User: This antibody Fv is designed against the biotin carboxyl carrier protein of acetyl-CoA carboxylase from an Erysipelotrichia bacterium. How does it sit?

Target: MKIYKIKVNGKYYEVEVSAVDEVVAEIKAETKKVENVVSQGDNVILAPIAGKVLEVKVNVGDMVKKGQTVAIIEAMKLENEIQSAFAGQVSAINIKKGDDVKNKDELIVLK

Starting design: VH: EVQLEQSGAELMKPGASVKISCKATGYDITLYRMEWIKQRPGHSLEWIGEIDPENGAIYYNEKVKGKVTFTADASSNTAYMQLSSLTSEDSAVYYCARGNKTLSYWGQGTTLTVSS VL: DIELTQSPATLSVTPGDSVSLSCRASQSVDNNLHWYQQKSHESPRLLIKYASILESGIPSRFSGSGSGTDFTLSINSVETEDFGVYFCQQSRSDTITFGGGTKLDIK

In silico complex, binder last:
């Protein structure tokens, strides 16, 4: 019996799979890349899990690329790299080493 | 457009309980914590606590522990706050607000009057 | 709890004046200090986040400064729609707290 981590509509689920079958019918994947939604403001990097901040790897004014690691958080005795979902310039850093953060806390603001 | 619509004003007797709703439109409530704030007439804002509707995690202000209960229903995109054992000190306007450290969107407020 | 003390309690001005509102924290909140406006019979509105970042849609006559314990909200050339109560809020601790407010009145 195997457990899979599946992402559905932006959320991760752990799913137990008891059987897998092949489908001979054509499967139409409706993927419409909906690029953007909204004007903004700032992009905010949220904590994906609760934990303790081990390191902040950026400074105010730094340029950050999408996927770049900006902080490291210890959760459940594991180091978790926090990657930016956005590209942009760091306008605020709301955490420092040693802080405890909750899930969804605003960590870093990009502009 | 993000909106938080709260249930209507309540007139209650001491000792009763009341449940205030906060329905979100324009976003999925499981993406943000929901904050609850109290404001008595002529007073500042008082933070009551928060709920993470995704996993049910709750943090109460210690001053209101035992007075309030938070719940959320992801299927109706609605958060709830229940106040119990009402006294005249519970008379206030109560707000819900979308959280995560800053309070970017606020409900219109629910006026609670507790009168003997 | 981190106490926030706002001064002055009331400020009476004429439209066109420039003003500064003070918020002092009982201990450092780093940059975790936010400003709200509440007009009569309305919900609060976020103006400034993290001491100095202007919220989207807020007029540029509003600005914020400070760090640590001493913070200032500035309004350059007050307009009639700016009258109301202004609150500071900190999010440095797990227990969110608000200042007592500064009422901005027309003179």
């Amino acid at each position: 019996m195997k457990i899979y981590k599946i992402k559905v509509n932006g959320k991760y689920y752990e799913v137990e799979v008891s059987a897998v079958d092949e489908v001979v019918a054509e499967i139409k994947a409706e993927t419409k890349k909906v690029e953007n939604v909204v004007s903004q403001g700032d992009n905010v990097i949220l904590a994906p899990i609760a934990g303790k901040v081990l390191e902040v790897k950026v400074n105010v004014g730094d340029m950050v690329k999408k996927g770049q690691t900006v902080a490291i958080i210890e959760a459940m005795k594991l180091e978790n790299e926090i990657q930016s979902a956005f590209a942009g310039q760091v306008s605020a850093i709301n955490i420092k080493k040693g802080d405890d953060v909750k899930n969804k806390d605003e960590l870093i603001v990009l502009k | 457009e993000v909106q938080l619509e709260q249930s209507g004003a309540e007139l209650m007797k001491p000792g009763a309980s009341v449940k205030i709703s906060c329905k979100a439109t324009g976003y999925d409530i499981t993406l943000y914590r929901m904050e609850w704030i109290k404001q008595r007439p002529g007073h500042s804002l008082e933070w009551i606590g928060e709920i993470d509707p995704e996993n049910g995690a709750i943090y109460y202000n210690e001053k209101v522990k035992g007075k309030v209960t938070f719940t959320a229903d992801a299927s109706s995109n609605t958060a709830y706050m229940q106040l119990s054992s009402l006294t005249s000190e519970d008379s206030a306007v109560y707000y819900c607000a979308r959280g995560n450290k800053t309070l970017s969107y606020w409900g219109q407020g629910t006026t609670l009057t507790v009168s003997s | 709890d981190i106490e926030l003390t706002q001064s002055p309690a009331t400020l009476s001005v004429t439209p066109g004046d420039s003003v500064s509102l003070s918020c002092r924290a009982s201990q450092s909140v780093d940059n975790n200090l936010h400003w709200y406006q509440q007009k009569s019979h309305e919900s609060p509105r976020l103006l400034i986040k993290y001491a100095s970042i202007l919220e989207s849609g807020i007029p540029s006559r509003f600005s914020g400064s400070g760090s640590g314990t001493d913070f200032t909200l500035s309004i350059n050339s007050v307009e009639t729609e700016d009258f109301g109560v202004y609150f500071c809020q900190q999010s440095r601790s797990d227990t969110i707290t608000f200042g007592g407010g500064t009422k901005l009145d027309i003179k």

Advisor: All structures and effects here are predictions, with no measurements behind them. Numbering is sequential along each chain; H: and L: mark the antibody's heavy and light chains, and unprefixed residues are the target's.

The heavy chain meets the loop from K102 to E106, forming salt bridges with K102, K104 and D105. The light chain covers S91 to N94 and V109, and pairs charges with D42, K96 and D99.

User: H:T102, in CDR-H3, only grazes E106. Any binding penalty from H:T102A?

Advisor: Yes, a predicted penalty. Alanine makes no steady contact, H:T30 loses its backbone hydrogen bond to K104, and H:N100 stops packing there. Threonine may help hold its neighbours in place.

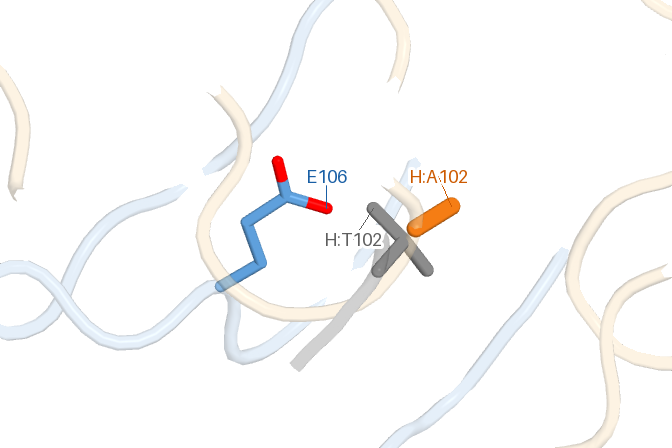
H:T102A near E106, with the old side chain gray, the new one orange and target residues blue. These views use one predicted model apiece and draw its polar contacts as dashes; the discussion ignores those that don't recur across predictions.

User: H:N100 hydrogen-bonds to the K104 backbone and lies against K104 and E106. Would the Fv bind better or worse after H:N100D?

Advisor: Much worse, the prediction says, with no reliable docking left. Aspartate cannot donate the amide's hydrogen bond and brings negative charge near E106; either could be responsible.

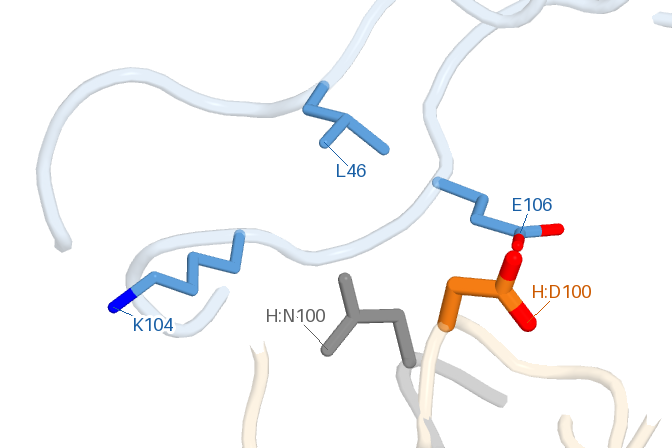
H:N100D overlaid on the earlier complex, with L46, K104 and E106.

User: H:K101 rests against D105. Does H:K101R compromise binding relative to the best design so far?

Advisor: No, it's a predicted improvement, and it is kept. Arginine retains the packing, adds a salt bridge to D105 and hydrogen-bonds to the N94 backbone. Its broad guanidinium group probably lets it reach both.

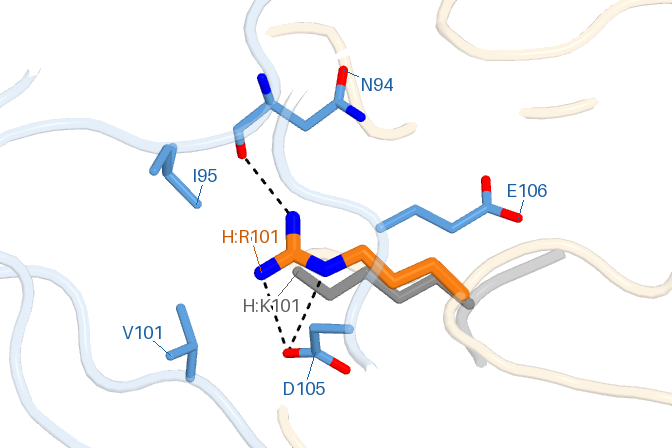
H:K101R among N94, I95, V101, D105 and E106.

User: H:T102 skims E106, L:D30 pairs with K96, and L:N31 hydrogen-bonds to N94 and the I93 backbone. Are H:T102K, L:D30E and L:N31I together bad news for binding?

Advisor: Yes, very bad news in the model. H:K102 gains a salt bridge to E106, and L:E30 keeps the one to K96 but nears the like-charged D99. L:I31 only brushes A92, I93 and N94, while H:R101 and L:N32 lose their hydrogen bonds to the N94 backbone. That weakened network may explain it, though no single mutation can be blamed.

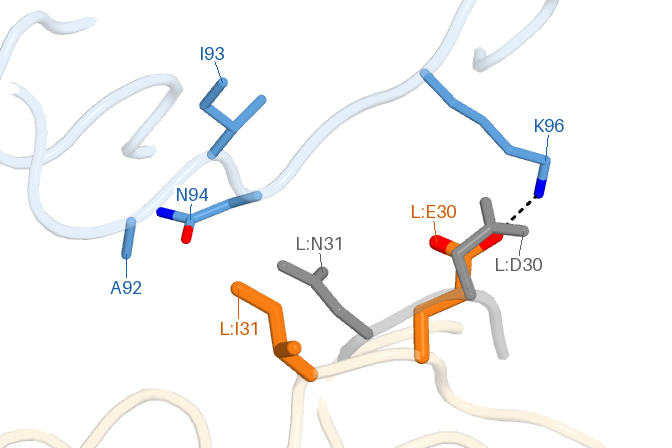
L:N31I and L:D30E beside A92, I93, N94 and K96.

User: H:I29, in CDR-H1, has no steady target contact. Any penalty from H:I29F?

Advisor: None; it's a predicted bonus, and joins H:K101R in the best design so far. Phenylalanine makes no steady contact either, but H:D28 gains a backbone hydrogen bond to Q40 and H:E50 now packs against K102. The effect seems indirect, perhaps through the loop's shape.

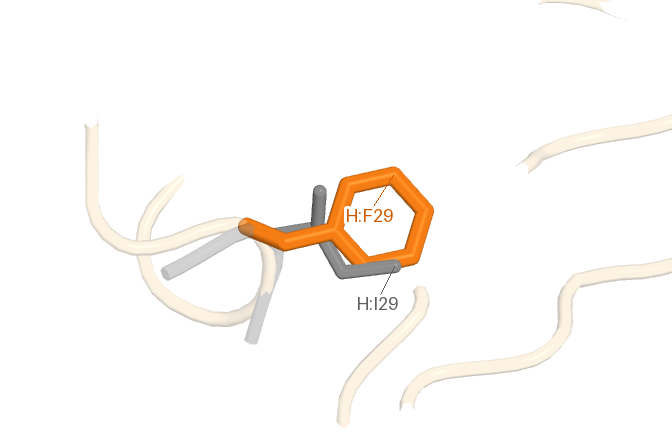
H:I29F, with no target residue close enough to draw.

User: H:E54 pairs with K104, H:N100 hydrogen-bonds to the backbone at K104 and E106, and framework residue L:K49 pairs with D42. Better or worse after H:E54D, H:N100T and L:K49L?

Advisor: Far worse, apparently: the model finds no dependable placement. A shorter acid, a lost amide and a lost charge could each contribute, and this mutant cannot separate them.

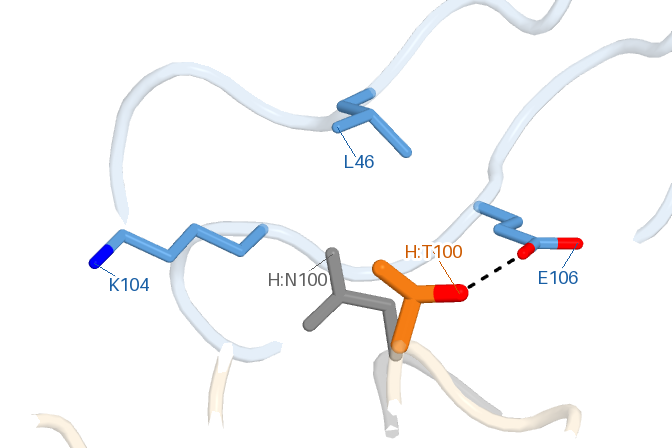
H:N100T with L46, K104 and E106.

User: H:E50, in CDR-H2, packs against K102 and forms a salt bridge with it. Does H:E50I compromise binding?

Advisor: Yes, severely in the prediction, which no longer settles on a complex. Isoleucine likely leaves K102 without its countercharge, close to the positive H:R33.

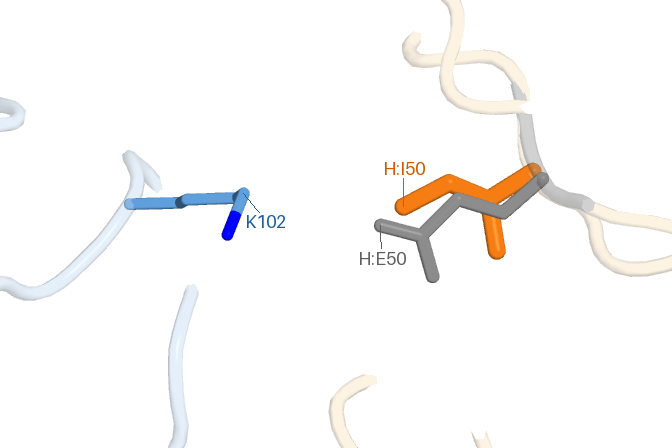
H:E50I beside K102.

User: H:R33 lies against K102, pairs with D105 and hydrogen-bonds to the N103 backbone. Is H:R33E bad news?

Advisor: Yes, predicted binding falls sharply, and the docking becomes uncertain. Glutamate might suit K102, but it would face the acidic D105 and cannot donate that hydrogen bond. Those partners seem to matter more than relieving the like-charge contact.

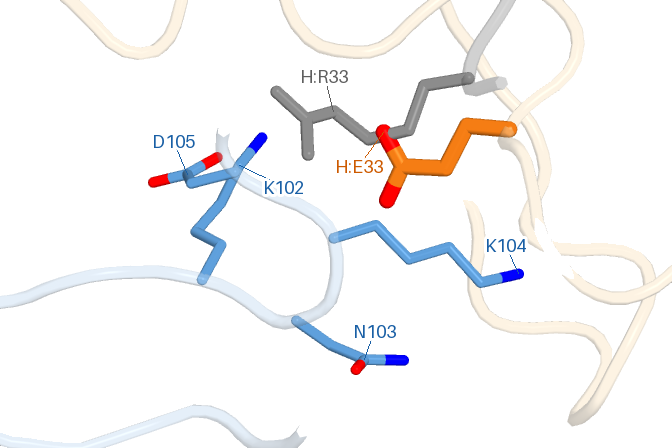
H:R33E with K102, N103, K104 and D105.

User: H:N55 grazes N103, H:R101 links D105 and N94, and H:T102 grazes E106. Any penalty from H:N55Y, H:R101K and H:T102H?

Advisor: Yes, a large computed penalty. H:Y55 brushes N103 and K104, H:H102 hydrogen-bonds to E106, and H:K101 pairs with D105 but misses N94. Hydrogen bonds to Q40 and the packing of H:E50 also go. Undoing the helpful arginine plausibly accounts for part of the loss.

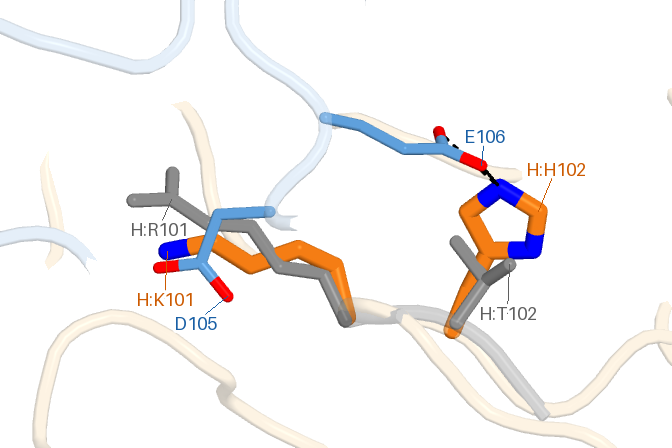
H:R101K and H:T102H near D105 and E106, with the two designs overlaid.

User: H:N55 again skims N103, L:I53 rests on V109, and L:R92 pairs with D99 near the like-charged K96. Better or worse after H:N55Y, L:I53L and L:R92K?

Advisor: Better, by prediction, and all three carry forward. L:L53 packs against A92 as well as V109, L:K92 has the same partners as the arginine, and H:Y55 lightly touches N103 and K104. Leucine may fit that nonpolar patch more closely, but the credit belongs to the set.

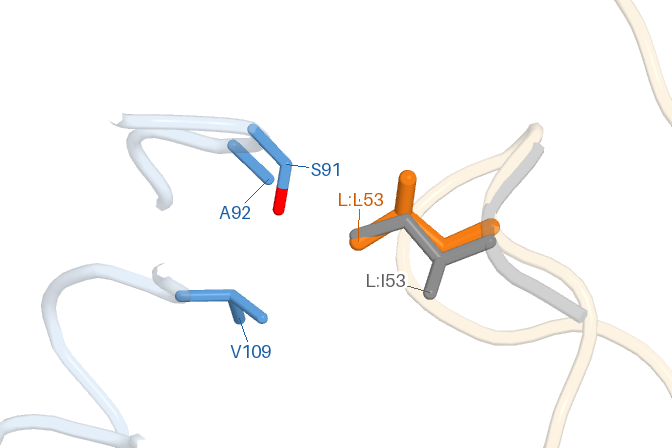
L:I53L beside S91, A92 and V109.

User: L:Y50, in CDR-L2, lies against N94 and V109 and hydrogen-bonds to E106. Does L:Y50F compromise binding?

Advisor: Yes, predicted binding drops greatly. The ring packs against N94, E106 and V109, but its hydrogen bond is gone. H:T102 gains one to E106, while H:N100 loses its backbone bond there and H:R33 and H:E50 stop packing against K102. The hydroxyl probably helps keep the wider interface aligned.

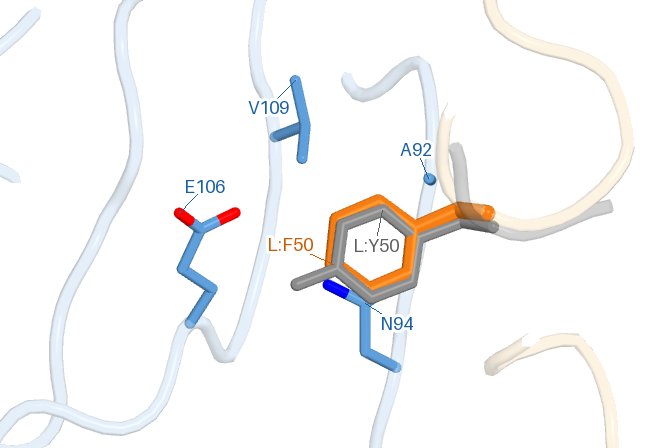
L:Y50F with A92, N94, E106 and V109.

User: H:Y32 brushes K104, H:D52 pairs with K104 and hydrogen-bonds to N103, and L:N31 bonds to I93 and N94. Are H:Y32H, H:D52G and L:N31S bad news?

Advisor: Yes, the predicted loss is large, with no trustworthy arrangement of the complex. Glycine removes an acid facing K104, and serine may be too short to replace the amide, but their shares are unknown.

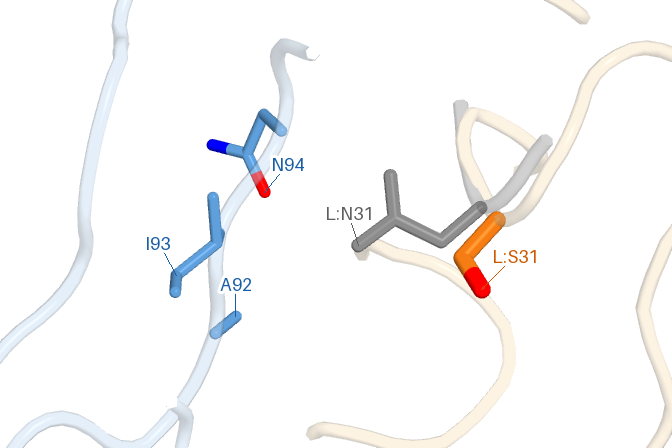
L:N31S overlaid on the earlier complex, with A92, I93 and N94.

User: H:Y27 has no steady contact, H:E54 pairs with K104, and H:R101 links D105 and N94. Any penalty from H:Y27W, H:E54Y and H:R101K?

Advisor: Yes, a heavy one in the model, and the Fv shifts. Neither new aromatic holds a target contact, and H:K101 leaves D105 to sit near the positive K102. Packing against K102 and the H:D52 bond to N103 also go. The lost salt bridges are a likely contributor, though the mutations are not separated.

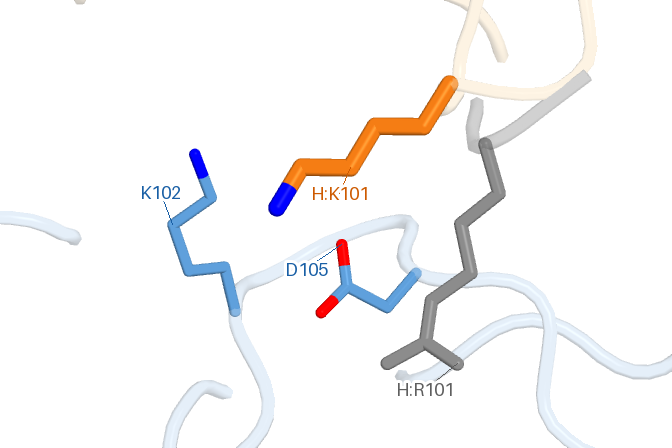
H:R101K with K102 and D105, with the two designs overlaid.

User: L:L53 nestles against A92 and V109. Better or worse after L:L53M?

Advisor: Much worse, as predicted binding goes. Methionine packs against S91, A92 and V109, but the Fv moves on the target. The contacts alone don't explain the loss; a branched side chain may simply seat better.

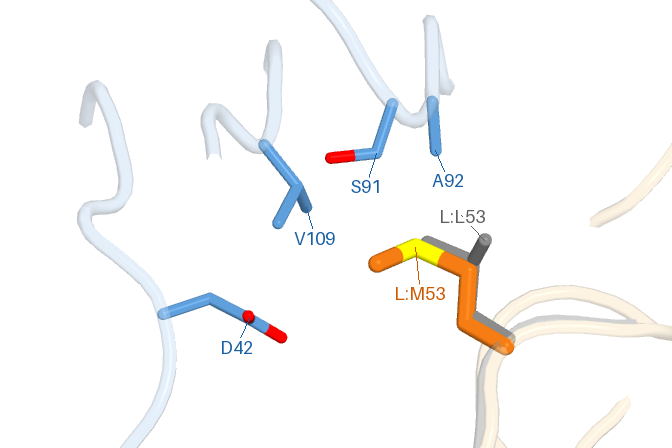
L:L53M near D42, S91, A92 and V109, with the two designs overlaid.

User: L:K49 forms a salt bridge with D42. Does L:K49I compromise binding?

Advisor: Yes, it is predicted to bind worse. Isoleucine makes no steady contact, and L:N31 loses its hydrogen bond to N94, although H:T102 gains one to E106. The charge pair probably steadies this side of the interface.

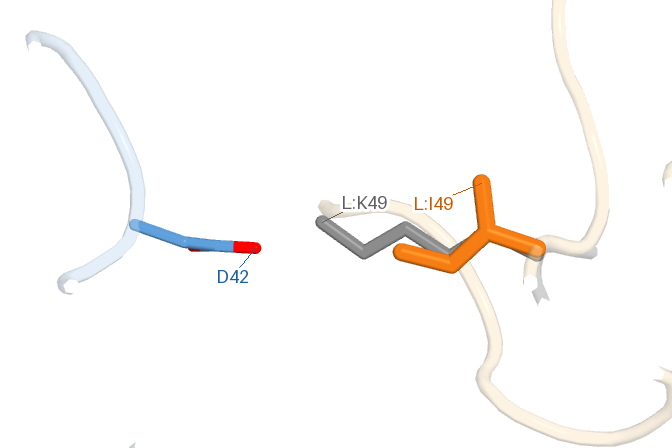
L:K49I beside D42.

User: Which design comes out best, and what does this target want?

Advisor: The best carries H:I29F, H:N55Y, H:K101R, L:I53L and L:R92K. It is predicted to bind far better than the start, with a confidently modelled interface.

Final design: VH: EVQLEQSGAELMKPGASVKISCKATGYDFTLYRMEWIKQRPGHSLEWIGEIDPEYGAIYYNEKVKGKVTFTADASSNTAYMQLSSLTSEDSAVYYCARGNRTLSYWGQGTTLTVSS VL: DIELTQSPATLSVTPGDSVSLSCRASQSVDNNLHWYQQKSHESPRLLIKYASLLESGIPSRFSGSGSGTDFTLSINSVETEDFGVYFCQQSKSDTITFGGGTKLDIK

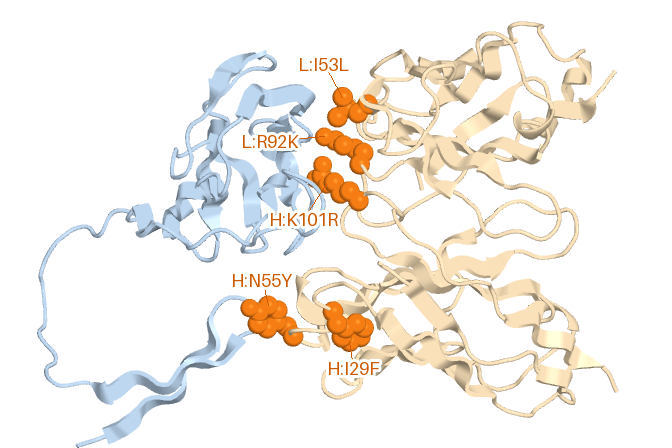
The whole final complex, with the target pale blue, the binder pale orange and side chains that differ from the start as orange spheres.

The predictions favor matched charges along the K102 to E106 loop: H:E50 for K102, and arginines H:R33 and H:R101 for D105, both also bonding to target backbone. The acids H:D52 and H:E54 face K104, though they were changed only in combinations. On the light chain, L:K49 suits D42, while L:D30 and L:K92 pair with K96 and D99.

They also favor the amide of H:N100 against the K104 backbone and the hydroxyl of L:Y50 against E106, with L:N31 apparently supporting the bonds around N94. A branched hydrophobic residue such as L:L53 suits A92 and V109, while H:F29 and H:T102 seem to help indirectly.

The changes to avoid, on these predictions, are stripping or reversing paired charges, removing hydrogen-bond donors, and putting methionine on the V109 patch. A new contact with E106 does not by itself make up for disturbing that network.